Designing a minibinder against RimP

The target was ribosome maturation factor RimP from a Thermoleophilia bacterium: MARHFDRERELHGRIAAALAPALPAIEVLEVELNDPQEKVTVFIDSPDGIGLEDCEAVTHAIRDTCPDFELEVSSPGIERPLRAPDHFREVIGEKVRMRQEGRHRASVVVVEAVDETSGVTVRPEGGESRVVPFEELVRCRLVVEDPFAAAAARKGGRA

The starting binder had 64 residues: GYVRYVDRGNLYMMFDEAKQLFTVIRKSTGKEVSFPAKSFEDGVRTLLRNLELLGFSEEDLKKR

Predicted starting complex, target first:
Amino acid sequence: MARHFDRERELHGRIAAALAPALPAIEVLEVELNDPQEKVTVFIDSPDGIGLEDCEAVTHAIRDTCPDFELEVSSPGIERPLRAPDHFREVIGEKVRMRQEGRHRASVVVVEAVDETSGVTVRPEGGESRVVPFEELVRCRLVVEDPFAAAAARKGGRA
Amino acid sequence: GYVRYVDRGNLYMMFDEAKQLFTVIRKSTGKEVSFPAKSFEDGVRTLLRNLELLGFSEEDLKKR
């Protein structure tokens, strides 16, 4: 809940601090903490892209930050995690998959605007725009549509 | 492409989507096995189903 996300945010900061001296080109996009499973998942990116050697280097650099936990380090692939205002500014007009505090399921919404103070304005399919404060975001990732699949769907609803 | 690297127990487990390849390494001996997989989860399922055949044990999976 809210305390869990505070602990994730604190761990994110500690992991980012541990990486900065050794691997300054690597950005920590998101940290997921699963206390019941004793597991930490870290999503990373860099301007040159991420390979397995990068993930291995990050794992060794942050191992001591979460010593008793299973540690998973991965590239974002197509589904880049979005958390900070700058991340959302880059995807205005795009679809994202968003999970909010107090909701049972993630939803697909279009990002309409970003305000550092009030949050991100989104519009669900068939619904009205709403503002989601950043502190209510559990997870949010860019949805990347296959342009050929989108073109096929437009042609008549047959795949 | 998408990559994932997991440090669990006595194993490193990794997946490279571009290669469609899952690799598992026993930390204590350096034993390394690779095989085709559709996803990291598919690789883990294959590993667990064939653990002894691939030369690993449930002991390798236990957390510290």
């Amino acid at each position: 809940m809210a305390r869990h996300f505070d602990r994730e945010r604190e761990l994110h900061g500690r992991i980012a601090a541990a990486l900065a001296p050794a691997l300054p080109a690597i950005e920590v996009l998101e940290v997921e903490l699963n206390d019941p499973q004793e597991k930490v998942t870290v999503f990373i990116d860099s301007p040159d892209g991420i390979g397995l050697e990068d993930c291995e280097a990050v794992t060794h650099a942050i191992r001591d930050t979460c010593p008793d936990f299973e540690l998973e380090v991965s590239s974002p692939g197509i589904e880049r995690p979005l958390r900070a205002p700058d991340h959302f500014r880059e995807v205005i007009g795009e679809k994202v998959r968003m999970r909010q505090e107090g909701r049972h399921r993630a939803s697909v919404v279009v990002v309409e605007a970003v305000d550092e103070t009030s949050g991100v304005t989104v519009r669900p399919e068939g619904g009205e725009s709403r503002v989601v404060p950043f502190e209510e975001l559990v997870r949010c990732r860019l949805v990347v549509e296959d342009p050929f699949a989108a073109a096929a769907a437009r042609k008549g609803g047959r795949a | 492409g998408y990559v994932r690297y997991v440090d669990r127990g006595n194993l490193y487990m990794m997946f490279d989507e571009a290669k469609q390849l899952f690799t598992v390494i026993r930390k204590s001996t350096g034993k390394e096995v690779s095989f085709p997989a559709k996803s990291f989860e598919d690789g883990v399922r294959t590993l667990l189903r064939n653990l002894e055949l691939l030369g690993f044990s449930e002991e390798d999976l236990k957390k510290r």

All structures and changes in binding were predicted by computer, not measured in the lab.

Round 1. The first mutation put tyrosine in place of binder Phe15, a second-strand residue that only grazed target Leu52. The model predicted an equally strong interface, so the starting design remained the running best. Tyrosine also just brushed Leu52, suggesting that its hydroxyl had little to engage.

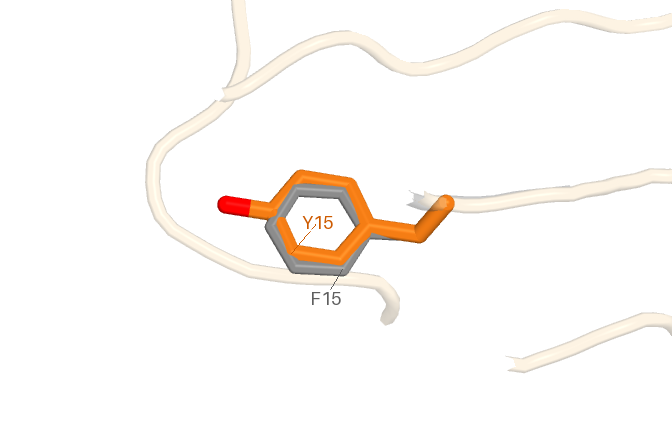
Tyrosine (orange) in place of binder Phe15 (gray), with no target residue (blue in later close-ups) near enough to draw. Each close-up shows one of several predicted models, with close polar atoms joined by dashes; the text follows the consensus of the predictions, so the two can differ.

Round 2. Phenylalanine went in place of binder Tyr5, on the first strand, which lay against target Cys55, Glu56 and Thr59 and paired its backbone with Val73. This appeared to have no effect on predicted binding and was not kept. Phenylalanine preserved those contacts, so the hydroxyl seemed dispensable.

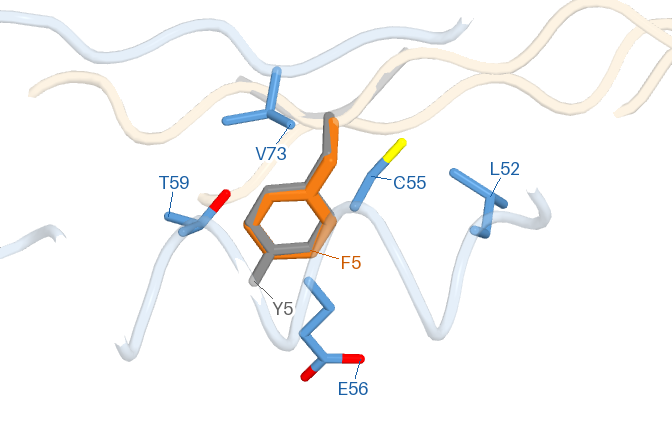
Phenylalanine in place of binder Tyr5, beside target Cys55, Glu56, Thr59 and Val73.

Round 3. Arginine was tried in place of binder Tyr2, a loop residue resting on target Gly77. In predicted binding, this made the binder superior to the running best, and it was carried forward. Arginine still met Gly77, and also touched target Pro76 and hydrogen-bonded to the Ser75 backbone, probably anchoring the start of the binder's first strand.

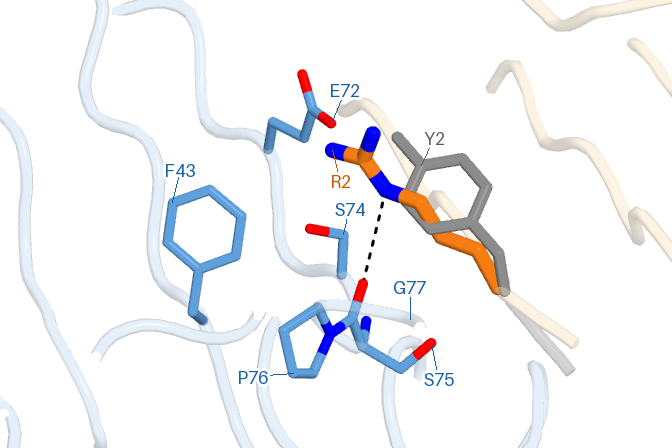
Arginine in place of binder Tyr2, beside target Ser75, Pro76 and Gly77.

Round 4. Glutamine went in place of binder Tyr5, which now touched target Leu52 as well as Cys55, Glu56 and Thr59. The model predicted a weaker interface. Glutamine gained a hydrogen bond to the Glu56 backbone but lost Leu52 and Thr59, while binder Tyr12 left target His60. A flexible amide presumably covered this helix less well than an aromatic ring.

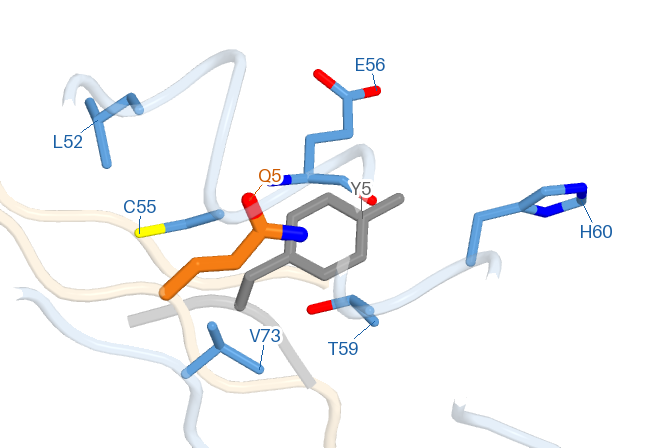
Glutamine in place of binder Tyr5, beside target Leu52, Cys55, Glu56 and Thr59.

Round 5. Histidine was put in place of binder Arg4, a first-strand residue that formed a salt bridge with target Glu72 near the positive Lys39. The mutation appeared to impair predicted binding. Histidine, shorter and mostly neutral, made only a hydrogen bond to Glu72. Losing the charge pair likely outweighed any relief from Lys39's repulsion.

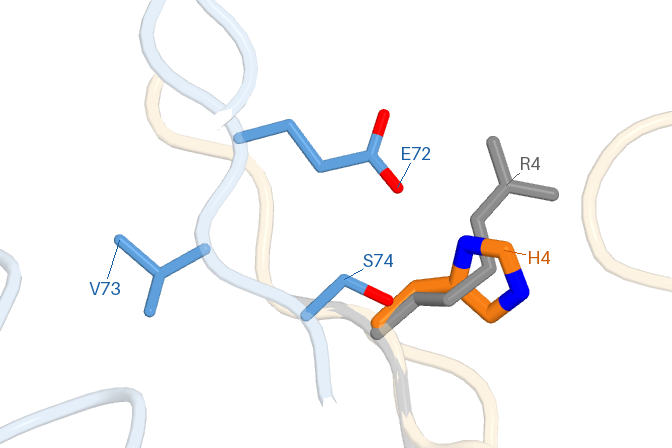
Histidine in place of binder Arg4, beside target Glu72, Val73 and Ser74.

Round 6. The binder's first strand took leucine in place of Val6 and glutamate in place of Asp7. Valine had rested on target Glu70 and Glu72; aspartate had a salt bridge to target Arg63 and a backbone hydrogen bond to Leu71. In predicted binding, the result was far inferior to the running best. Those contacts survived and leucine added target Phe148, so the contacts did not explain the drop.

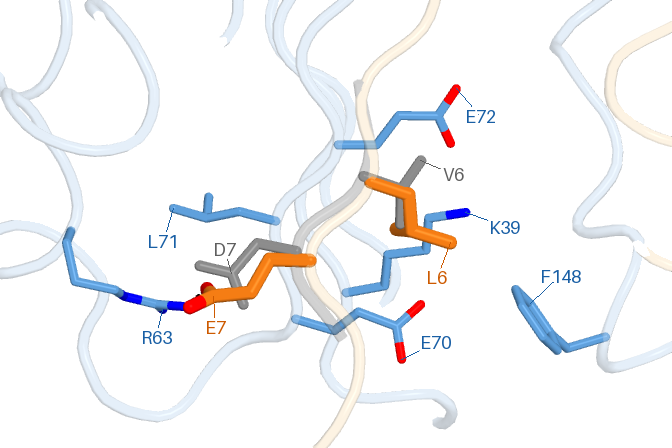
Leucine and glutamate in place of binder Val6 and Asp7, beside target Arg63, Glu70, Glu72 and Phe148.

Round 7. Proline went in place of binder Arg2, which bonded to the backbone of target Ser75 and touched Pro76 and Gly77. According to the model, this weakened the interface. Only the Gly77 contact remained, probably because proline lacks both arginine's reach and its hydrogen-bond donors.

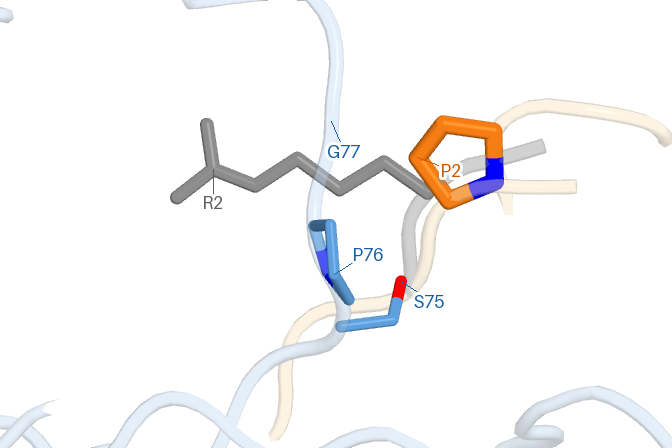
Proline in place of binder Arg2, beside target Ser75, Pro76 and Gly77.

Round 8. The binder received phenylalanine in place of Tyr5, against the target helix around Cys55, and glutamate in place of Asp16, a second-strand residue skimming target Leu52. The pair appeared to leave predicted binding unchanged and was not kept. Phenylalanine retained tyrosine's contacts and glutamate settled against Leu52, evidently without net benefit.

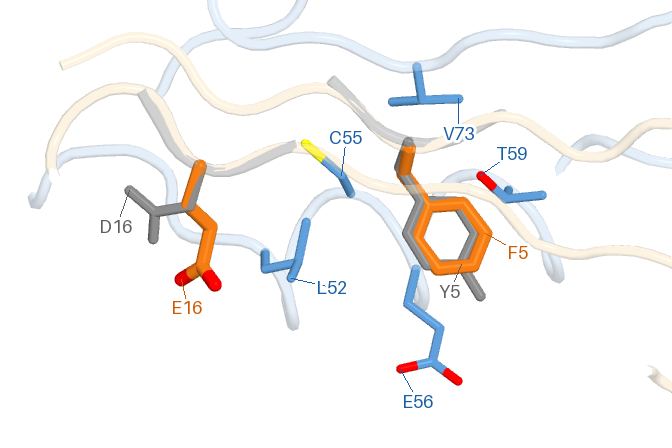
Phenylalanine and glutamate in place of binder Tyr5 and Asp16, beside target Leu52, Cys55, Glu56 and Thr59.

Round 9. Phenylalanine in place of binder Tyr5 was tried alone again, now with Arg2 present; the tyrosine touched target Leu52, Cys55, Glu56 and Thr59. In modelled binding, this design was superior to the running best and replaced it. The ring lost Leu52 and gained no partner, leaving the improvement unexplained. Comparison with rounds 2 and 8 suggested a benefit that depended on the rest of the sequence.

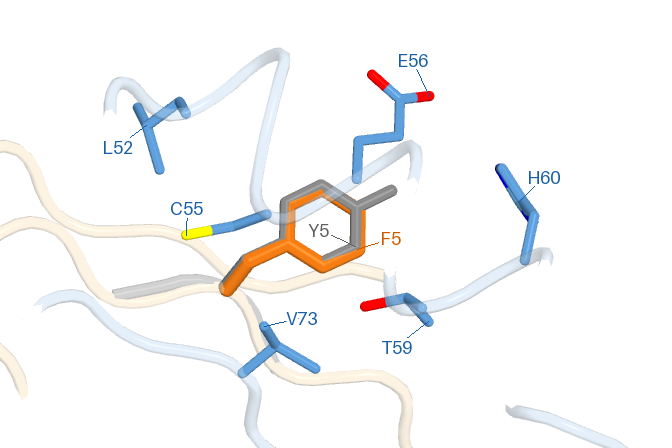
Phenylalanine in place of binder Tyr5, beside target Leu52, Cys55, Glu56 and Thr59.

Round 10. Methionine went in place of binder Phe5, which lay on target Cys55, Glu56 and Thr59, and glutamate in place of binder Asp7, which met target Thr59, Arg63 and Leu71. The model predicted a much weaker interface. Methionine kept the ring's partners, while glutamate kept the salt bridge but no longer nestled against Thr59 and Arg63. This round alone could not apportion the loss.

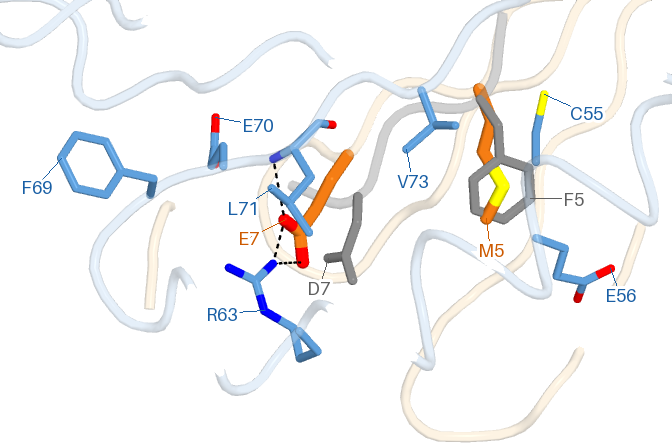
Methionine and glutamate in place of binder Phe5 and Asp7, beside target Cys55, Glu56, Arg63 and Leu71.

Round 11. Glycine was put in place of binder Val6, which sat against target Glu70 and Glu72. This appeared to impair predicted binding severely, and the binder could no longer be placed reliably. Glycine removes the side chain and loosens the backbone, so it probably undermined the strand pairing that β-branched valine supports.

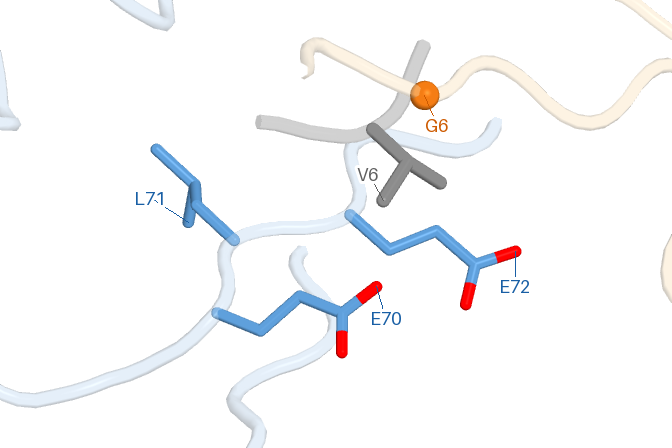
Glycine in place of binder Val6, beside target Glu70, Leu71 and Glu72.

Round 12. Glutamate alone went in place of binder Asp7, which fitted against target Thr59 and Arg63. In predicted binding, the binder became far inferior to the running best. The salt bridge and the backbone bond to target Leu71 persisted, but the close fit was lost, as was binder Tyr12's contact with target His60. With charge unchanged, the extra methylene was the likely problem, and may also explain rounds 6 and 10.

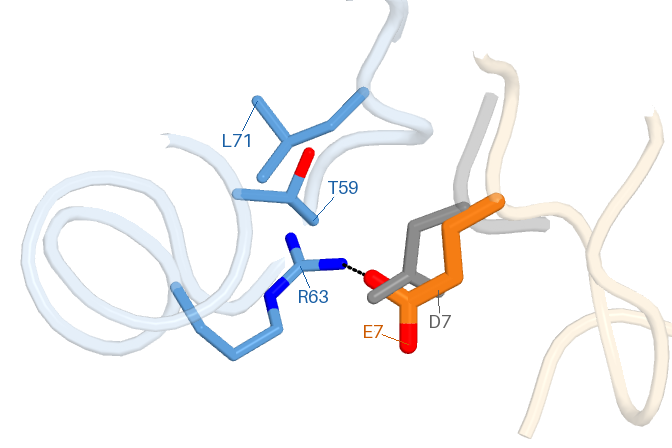
Glutamate in place of binder Asp7, beside target Thr59, Arg63 and Leu71.

Round 13. The binder took histidine in place of Arg4, which contacted target Glu72 and Ser74, and alanine in place of Val6, which touched target Glu70 and Glu72. The model indicated a greatly weakened interface and gave no dependable arrangement of the complex. Histidine had already been unfavorable alone, and alanine, a smaller and poorer strand former than valine, may have compounded the loss.

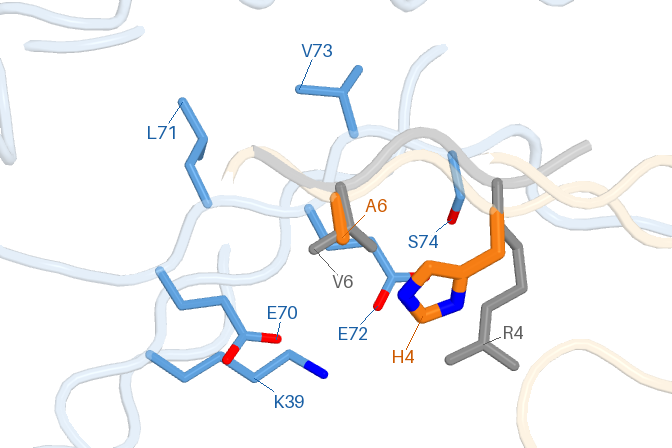
Histidine and alanine in place of binder Arg4 and Val6, overlaid on the earlier pose beside target Glu70, Glu72 and Ser74.

Round 14. Aspartate went in place of binder Gly1, which grazed target Ser75, and methionine in place of binder Tyr12, which leaned from the second strand onto target His60. Together they appeared to impair predicted binding. Aspartate stayed peripheral and methionine found no stable partner. Losing the ring against His60 was a plausible but unisolated cause, and a new salt bridge from binder Glu58 to target Lys155 did not compensate.

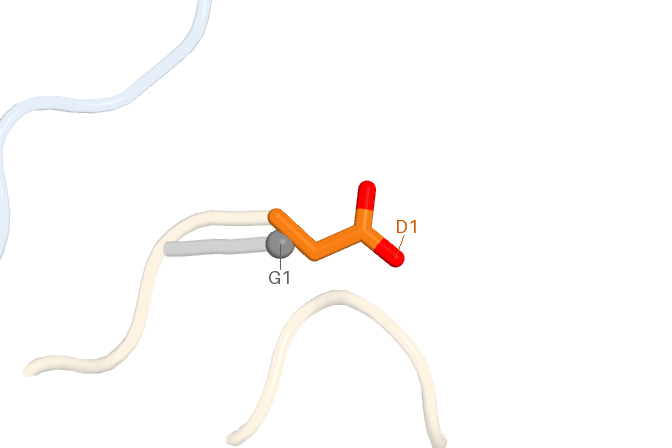
Aspartate in place of binder Gly1, with no target residue near enough to draw.

Round 15. Tryptophan was put in place of binder Asp7, the partner of target Arg63, and serine in place of binder Tyr12, the partner of target His60. In computed binding, the result was far inferior to the running best, and its placement was too uncertain to read contacts. Trading a small acid for a bulky ring, removing the tyrosine, or both could have been responsible.

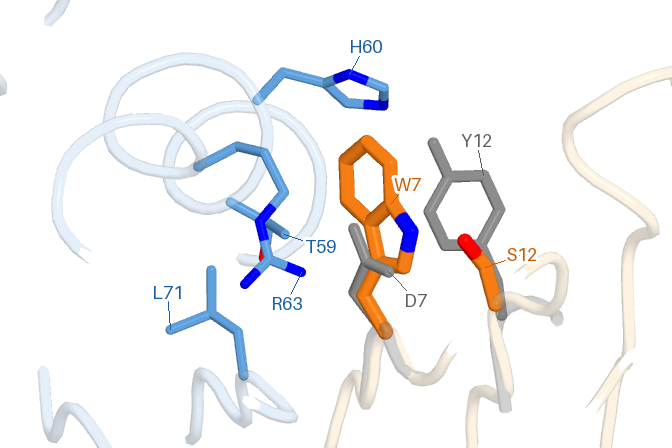
Tryptophan and serine in place of binder Asp7 and Tyr12, beside target Thr59, His60, Arg63 and Leu71.

Round 16. The binder received tyrosine in place of Phe15, which brushed target Leu52, and proline in place of Leu51, a loop residue without lasting target contact. The model predicted a stronger interface, and both were kept. Neither gained contacts itself, but binder Leu48 now met target Pro147, and binder Lys63 lay against target Glu38 and Glu70. The effect was probably indirect, perhaps through a stiffer loop, although proline was never tested alone.

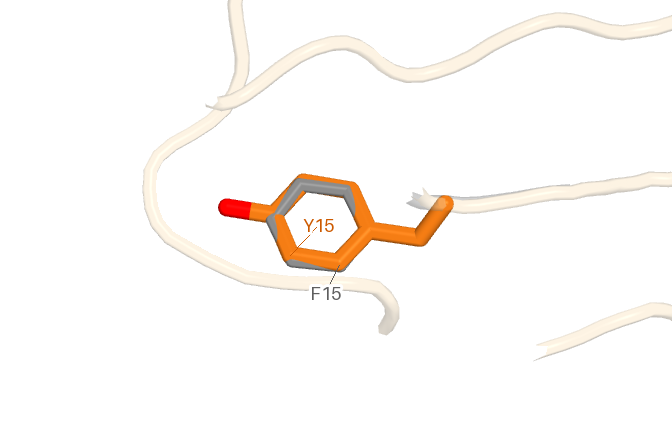
Tyrosine in place of binder Phe15, with no target residue near enough to draw.

Round 17. The binder's first strand took leucine in place of Val6, which touched target Glu70 and Glu72, and lysine in place of Arg8, which touched target Phe148 and formed a salt bridge with Glu70. The pair appeared to impair predicted binding. Lysine kept arginine's partners, but binder Leu6 and Lys63 both stopped resting on Glu70. That suggested a poorer fit there, attributable to either mutation or both.

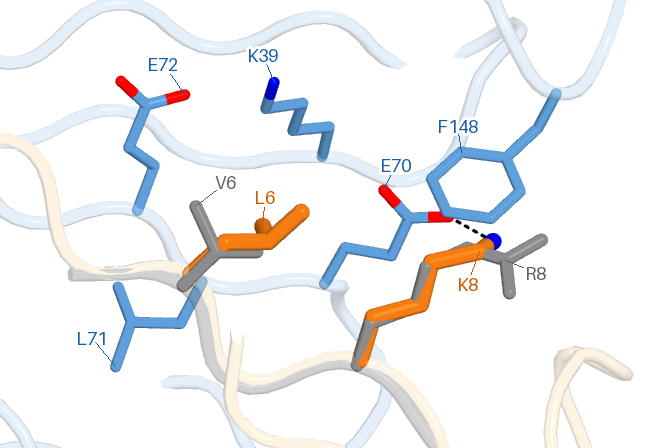
Leucine and lysine in place of binder Val6 and Arg8, beside target Glu70, Glu72 and Phe148.

The best design overall came from round 16, carried Arg2, Phe5, Tyr15 and Pro51, and was predicted to bind far better than the start: GRVRFVDRGNLYMMYDEAKQLFTVIRKSTGKEVSFPAKSFEDGVRTLLRNPELLGFSEEDLKKR

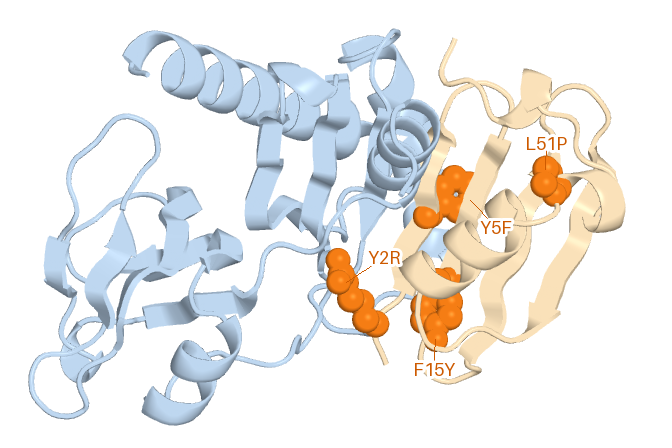
The final complex, with the target pale blue, the binder pale orange and the mutated side chains as orange spheres.

The predictions favored a binder whose first strand paired with the target's backbone, joining binder Val3, Phe5 and Asp7 to target Ser75, Val73 and Leu71. They favored arginine at binder positions 2 and 4: in the confidently modelled final complex, both formed salt bridges with target Glu72, and Arg2 also reached target Glu79. Binder position 5 suited an aromatic ring against the target helix, position 6 a strand-forming valine, and position 7 a short acid facing target Arg63.

Other preferences were less directly tested. Binder Arg8 engaged target Glu70, binder Tyr12 covered target His60, and the binder helix laid Val44 and Leu48 on target Pro147 and Phe148. Binder Tyr15 and Pro51 were supported as a pair. The predictions argued most strongly against glycine at position 6 and even a slightly longer acid at position 7, and also against proline at 2, histidine at 4 and glutamine at 5.